Side-chain swaps in a minibinder against a DUF551 protein

The target was a DUF551 domain-containing protein from Caudoviricetes.

Target sequence: MITMAKVSKKQAEEVVAALKAKWPESEGYSHIDGPYLHDADHEEMRPGCWSISWEGAPVDSWAVHISCDEEFRAKHPAIHFEAMYSWCLGLYPAN

Starting binder: MPPDLAGLPPEERRRALRFRGRLQLHRELEAQGPAGIVLNILAFSSFAVAKAAFERAHPGVPFTEAMYEEVQRAVQAYIDAYVERELA

Predicted structure:
């Protein structure tokens, strides 16, 4: 049986809060509207994940920057971060 | 009105629709092949990243802040139009 495990909404909301605490400049940075949490199953984009997006420009790859930050990733070991686009960070179960 | 968004507060619904609009634009540009990869970078990256990508793809043609602003206006217009069509 193939199980499509999903990060819980509570875990995803904790990630958003931690992002805002660690990188307050990502909130409202120049014309950027975000970070926003999306249930990707409702977006029909990436089943089994939540995503975090930033709107507008200039978005200097916040998704990539965060997905590569080893210190931040270590604080969320149950979550695999993947930059889906420069403006969209995917949150998947680590296992 | 997308039925899966109808239960959301209006501001959250519009935000979800803007996300879908960005995704549709990304996919449409990606479908254009290598030129579309460059256009995606222009649409969704900072000026510095967009300038580097454009000038690499078009040697000898400067990419200016004015050109970048024109791209951003077109992107926003596309997304706004998408949202309004979906809400109609």
């Amino acid at each position: 049986m193939i199980t499509m495990a999903k990060v819980s909404k509570k875990q995803a909301e904790e990630v958003v809060a931690a992002l805002k605490a660690k990188w307050p400049e990502s909130e409202g940075y120049s014309h950027i509207d975000g970070p926003y949490l999306h249930d990707a199953d409702h977006e029909e984009m990436r089943p089994g994940c939540w995503s975090i997006s930033w709107e507008g420009a200039p978005v200097d790859s916040w998704a990539v920057h965060i997905s590569c930050d080893e210190e931040f990733r270590a604080k969320h070991p149950a979550i695999h971060f993947e930059a889906m686009y420069s403006w969209c960070l995917g949150l998947y179960p680590a296992n | 009105m997308p039925p899966d968004l109808a239960g959301l507060p209006p501001e959250e619904r519009r935000r979800a629709l803007r996300f879908r609009g960005r995704l549709q634009l990304h996919r449409e540009l990606e479908a254009q092949g290598p030129a579309g990869i460059v256009l995606n970078i222009l649409a969704f990256s900072s000026f510095a990243v967009a300038k580097a990508a454009f000038e690499r793809a078009h040697p000898g043609v400067p990419f200016t802040e004015a050109m970048y602003e024109e791209v951003q206006r077109a992107v926003q217009a596309y997304i706004d139009a998408y949202v309004e069509r979906e809400l109609a």

All structures and binding outcomes here were predicted by computer, and none was measured.

Step 1. R22E replaced Arg22, in the binder's first helix, which lay against the target's Glu55 and Trp87. The predicted result was a regression from the parent, the best design so far. The variant could not be placed reliably on the target, perhaps because the new carboxylate and Glu55 repelled each other. The parent was kept.

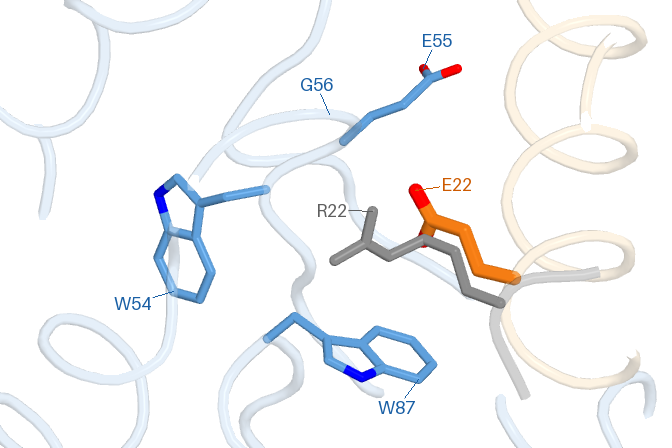
R22E near target Glu55 and Trp87, with the old side chain gray, the new one orange and target residues blue. The close-ups each come from a single predicted structure, whose polar contacts are dashed; some don't hold up in repeat predictions, and the text doesn't count them.

Step 2. R20Y replaced a first-helix arginine that hydrogen-bonded to the backbone of target His42 and formed a salt bridge with Glu43. As far as predicted binding went, the swap was neutral. Tyr20 only grazed target Asp39, and the binder also lost contact with target Met45 and Ala57. Arg20's polar links therefore seemed dispensable. The parent stayed.

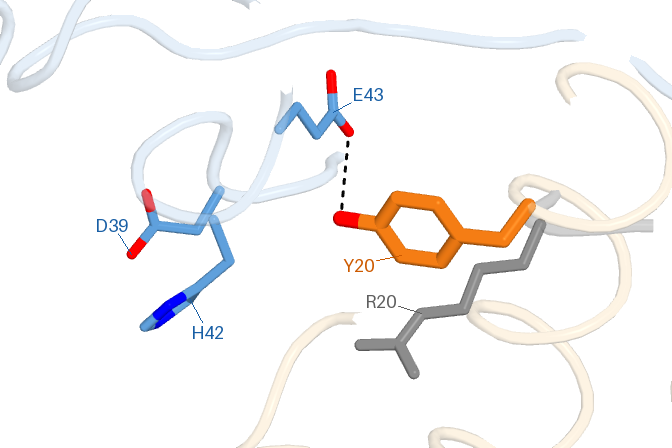
R20Y with target Asp39, His42 and Glu43.

Step 3. F19Y added a hydroxyl to Phe19, whose ring projected from the first helix and nestled among target His38, Glu43, Met45, Ser53, Trp87 and Cys88. The variant probably bound about equally well, according to the model. Its placement was uncertain, however, so this was weak evidence that the site accepted a hydroxyl. The swap was not adopted.

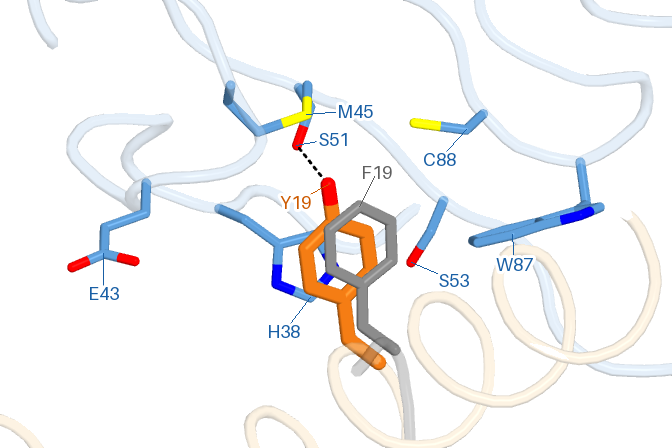
F19Y among target His38, Ser53, Trp87 and Cys88.

Step 4. R20Q and S46P came together. Arg20 reached target His42 and Glu43, while Ser46, in a binder loop, touched target Pro58 and hydrogen-bonded to Asp60. Relative to the parent, the pair was predicted to bind worse, and it was dropped. No dependable binding geometry emerged. Proline has neither a hydroxyl nor a backbone NH to offer Asp60, and Arg20 had already proved replaceable, so S46P was the likelier cause, though it was not tested alone.

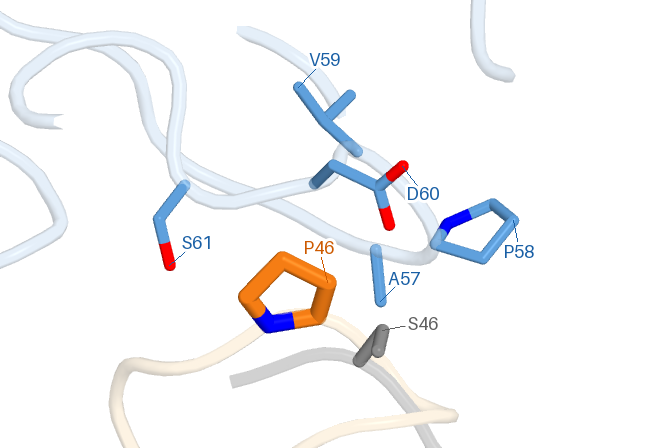
S46P beside target Pro58 and Asp60.

Step 5. R15Y and F19S altered the first helix, where Arg15 rested on target Tyr36 and Phe19 sat among His38, Trp87 and their neighbors. The model rated this a regression from the parent, which was retained. It found no convincing way to dock the variant. Trading a large ring for serine could have left a cavity, but the two swaps' effects could not be separated.

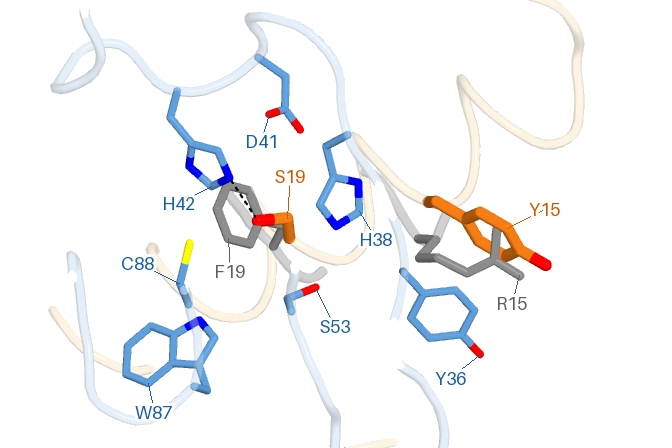
F19S and R15Y with target Tyr36, His38, Ser53 and Trp87.

Step 6. H26Q replaced a first-helix histidine that leaned on target Tyr85. For predicted binding, the swap was beneficial. Gln26 kept that contact and added a hydrogen bond to target Trp87. Elsewhere, the backbone of binder Ser46 gained a hydrogen bond to target Asp60, while binder Gln72 left target Ala57. The flexible amide plausibly reached a partner that the stiffer imidazole could not. This variant became the parent.

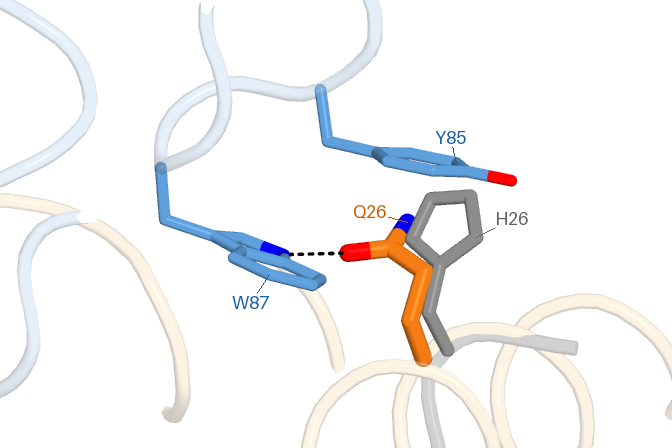
H26Q beside target Tyr85 and Trp87.

Step 7. R18Q removed the charge from Arg18, a first-helix residue that lay along target Glu55 and formed a salt bridge with it. The variant was expected to bind much worse and was discarded. Its position on the target was unresolved. Glutamine is shorter and neutral, so the lost pairing with Glu55 was a reasonable explanation.

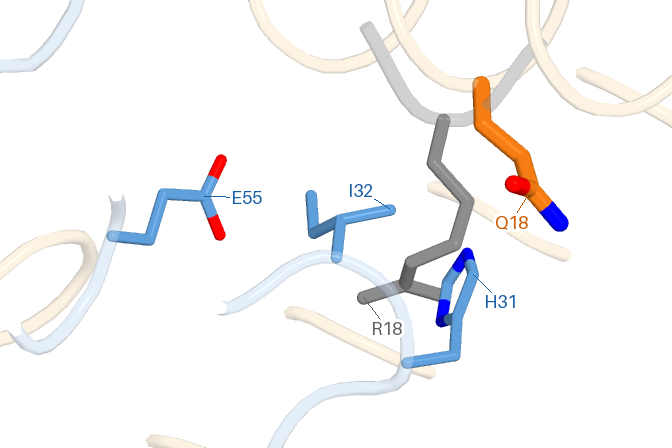
R18Q with target His31, Ile32 and Glu55.

Step 8. R22E was combined with V49F. Arg22 lay against target Glu55 and Trp87, and Val49, in the third helix, just brushed target Asp60. Relative to the parent, predicted binding was far worse, and neither swap was kept. No trustworthy complex was obtained. An acid near Glu55 was again suspect, although the bulk of Phe49 may have added to the damage.

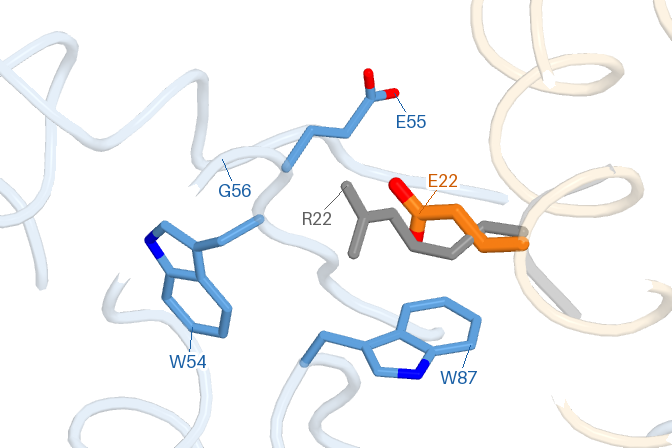
R22E near target Glu55 and Trp87, with the variant laid onto the earlier design's pose.

Step 9. R22F put an aromatic ring where binder Arg22 met target Glu55 and Trp87. The prediction showed essentially no change from the parent, which stayed. Phe22 lay against the same residues. Read alongside R22E, this suggested that the position needed a side chain that could cover this surface without bringing negative charge, and that positive charge was optional.

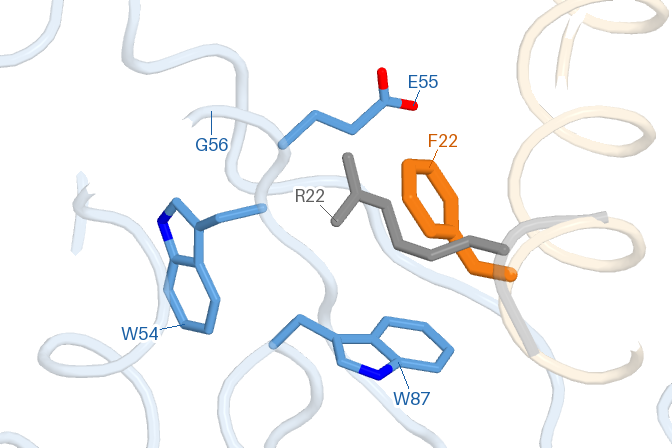
R22F against target Glu55 and Trp87.

Step 10. R15Y, now on its own, replaced the binder arginine resting on target Tyr36. In terms of predicted binding, it was strongly detrimental and was rejected. The model could not settle on an arrangement of the two proteins. Arginine can lay its flexible chain and flat, charged tip across an aromatic ring, a fit that the more rigid tyrosine may have been unable to copy.

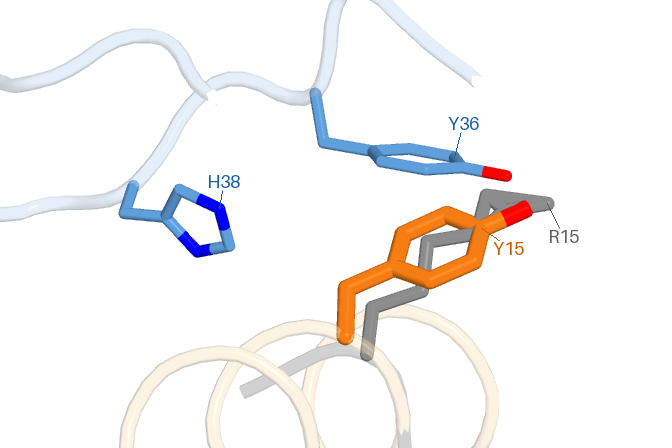
R15Y near target Tyr36 and His38.

Step 11. R22H and R27Y replaced two first-helix arginines: Arg22, against target Glu55 and Trp87, and Arg27, in a salt bridge with target Glu44. The variant was predicted to bind about equally well, so the parent stood. His22 kept the old contacts, as phenylalanine had. Tyr27 gave up the salt bridge and only skimmed target Tyr85. That bridge appeared expendable here, unless one swap masked the other.

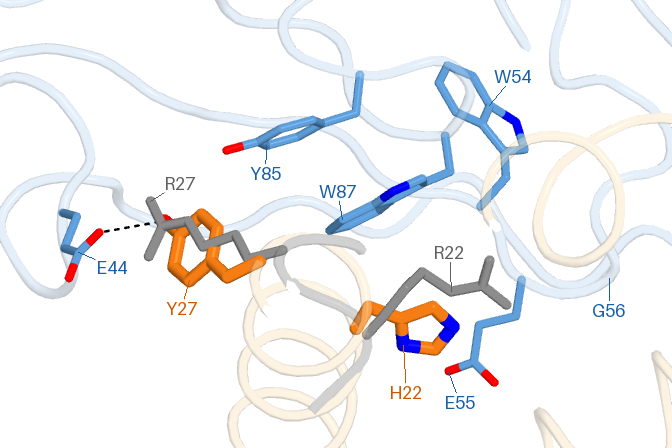
R22H and R27Y with target Glu44, Glu55, Tyr85 and Trp87.

Step 12. F44S and P62E came together. Phe44, in the binder's second helix, touched target Trp87 and made a backbone hydrogen bond to Ser86, while Pro62, in a loop, had no lasting target contact. Relative to the parent, the pair was predicted to bind better, and both were carried forward. Ser44 still touched Trp87 and hydrogen-bonded to Ser86, Glu62 made no steady contact, and binder Arg20 lost its bond to target His42. A small polar residue may have suited this target loop, but neither swap could be credited alone.

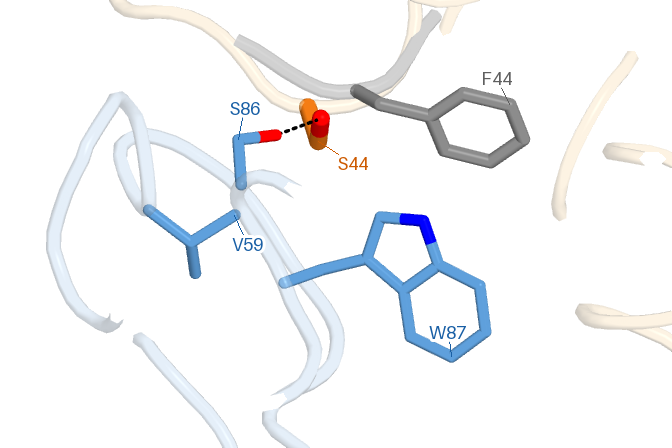
F44S beside target Val59, Ser86 and Trp87.

Step 13. R15W and L23H changed the first helix, where Arg15 rested on target Tyr36 and Leu23 on target Tyr85 and Trp87. The computed outcome was a large regression, and the pair was dropped. Yet both new residues kept those contacts, and His23 added a hydrogen bond to Tyr85. Binder Glu12 also paired with target Lys9, and Arg20 regained its bond to His42. These contacts did not explain the loss. A ring at position 15 was again suspect, as was partly burying a polar histidine.

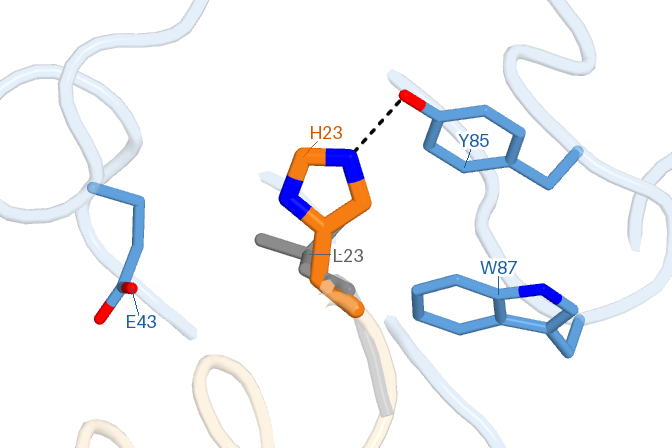
L23H with target Glu43, Tyr85 and Trp87.

Step 14. D4N neutralized an aspartate in the binder's N-terminal loop that had no persistent contact with the target. For modelled binding, the swap was neutral, and it was not kept. Asn4 did settle against target His42, but this peripheral contact apparently added little.

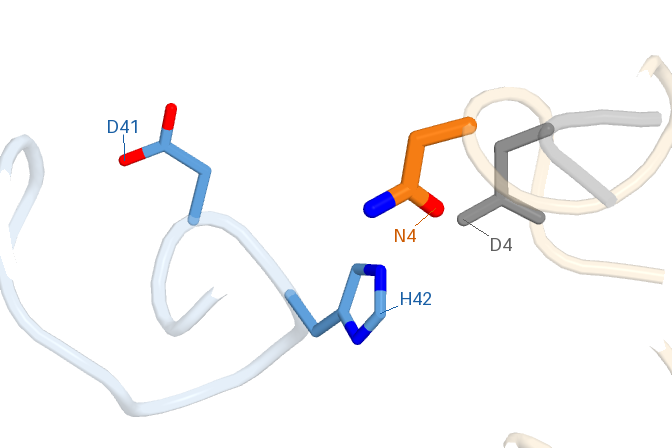
D4N near target Asp41 and His42.

Step 15. E69D and I79L were conservative swaps in the fourth helix, where Glu69 grazed target Tyr29 and Ile79 made no regular target contact. The variant was predicted to bind much worse and was set aside. The new residues' contacts resembled the old, but the binder shifted on the target and Ser44 lost its hydrogen bond to target Ser86. An indirect effect was possible, since aspartate favors helices less than glutamate and leucine packs differently from isoleucine.

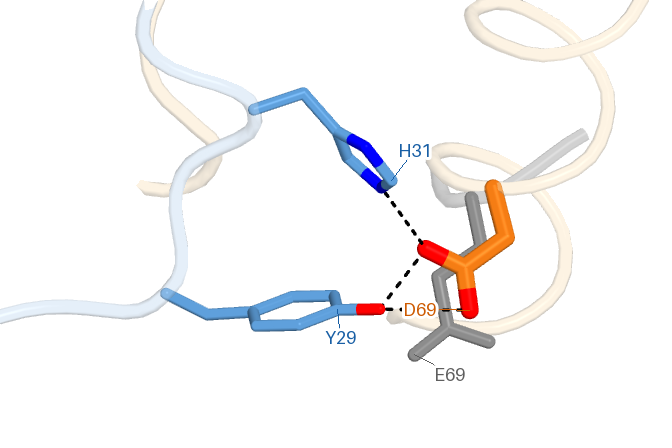
E69D near target Tyr29 and His31, with the old binder laid onto the new pose.

Step 16. Q26Y replaced the binder glutamine that touched target Tyr85 and hydrogen-bonded to Trp87. Relative to the parent, it was expected to bind far worse, so Gln26 stayed. The variant had no well-defined placement. With histidine also inferior here, the site seemed to prefer a slim, flexible hydrogen-bonding group to a ring.

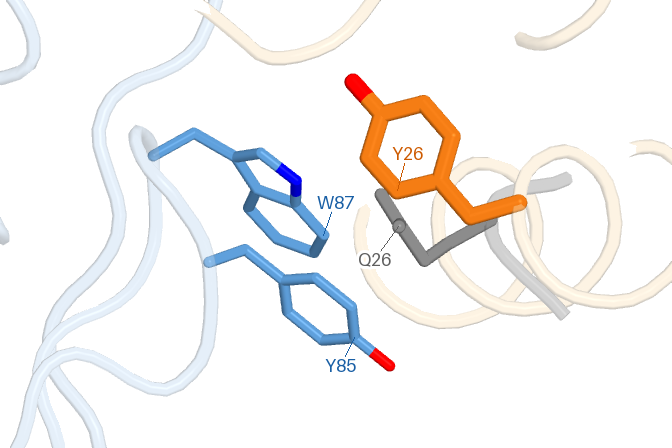
Q26Y beside target Tyr85 and Trp87.

Step 17. Y68R replaced a fourth-helix tyrosine that lay against target Tyr29. The prediction was an improvement on the parent, and the swap was carried forward. Arg68 made only glancing contact with Tyr29, and binder Ser44 lost its hydrogen bond to target Ser86, so the contacts did not account for the gain. Longer-range attraction to the acidic target was one possibility.

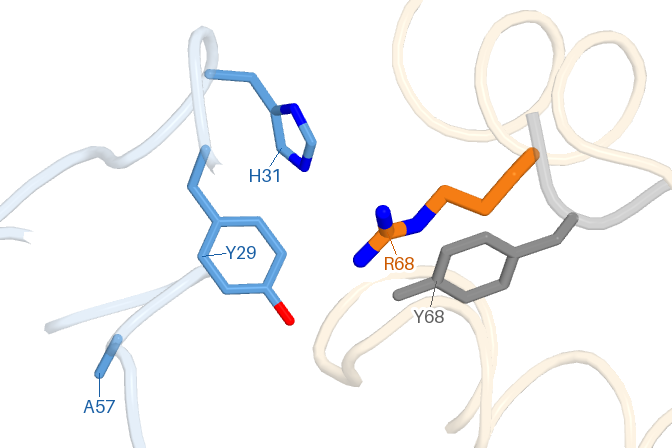
Y68R with target Tyr29, His31 and Ala57.

Step 18. R27Q replaced the first-helix arginine paired with target Glu44. As far as binding went, the model found it detrimental, and the parent was kept. Gln27 lost the salt bridge and scarcely reached target Tyr85. The bridge may have helped, but step 11 had given it up without a net penalty, alongside R22H and in an earlier parent, so its value seemed to depend on context.

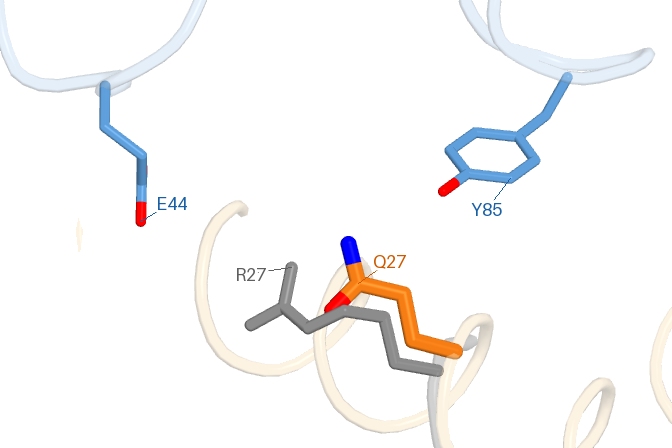
R27Q with target Glu44 and Tyr85.

The best design came from step 17 and carried H26Q, F44S, P62E and Y68R. It was predicted to bind far better than the starting binder, with a confidently modelled interface.

Final binder: MPPDLAGLPPEERRRALRFRGRLQLQRELEAQGPAGIVLNILASSSFAVAKAAFERAHPGVEFTEAMREEVQRAVQAYIDAYVERELA

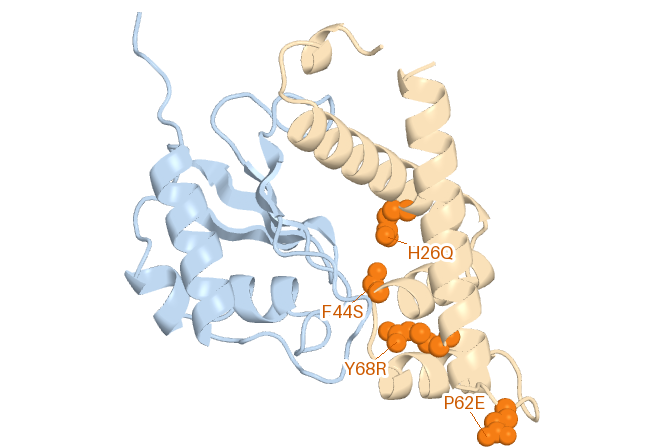
The final complex, with the target pale blue, the binder pale orange and side chains that differ from the start as orange spheres.

The predictions favored a binder whose first helix covered target Trp87 and the nearby strands. Phe19 supplied a ring against target His38, His42, Ser53, Trp87 and Cys88, and Leu23 a nonpolar surface against Tyr85 and Trp87. Position 26 did best with glutamine, hydrogen-bonded to Trp87, and position 15 with arginine over target Tyr36. Position 22 accepted arginine or a ring against target Glu55 and Trp87. Beyond that helix, binder Ser44 touched Trp87, while Ser46 hydrogen-bonded to target Asp60 and Val49 rested against it.

Positive charge was generally favored around this acidic surface: arginine beat glutamine at binder positions 18 and 27, and tyrosine at 68, although Arg18 was not among the final model's main contacts. The predictions argued against an acid at 22 and rings at 15 or 26. Less certainly, because they came in pairs, they disfavored serine at 19, histidine at 23, proline at 46, and E69D with I79L. Added contacts alone did not guarantee better predicted binding.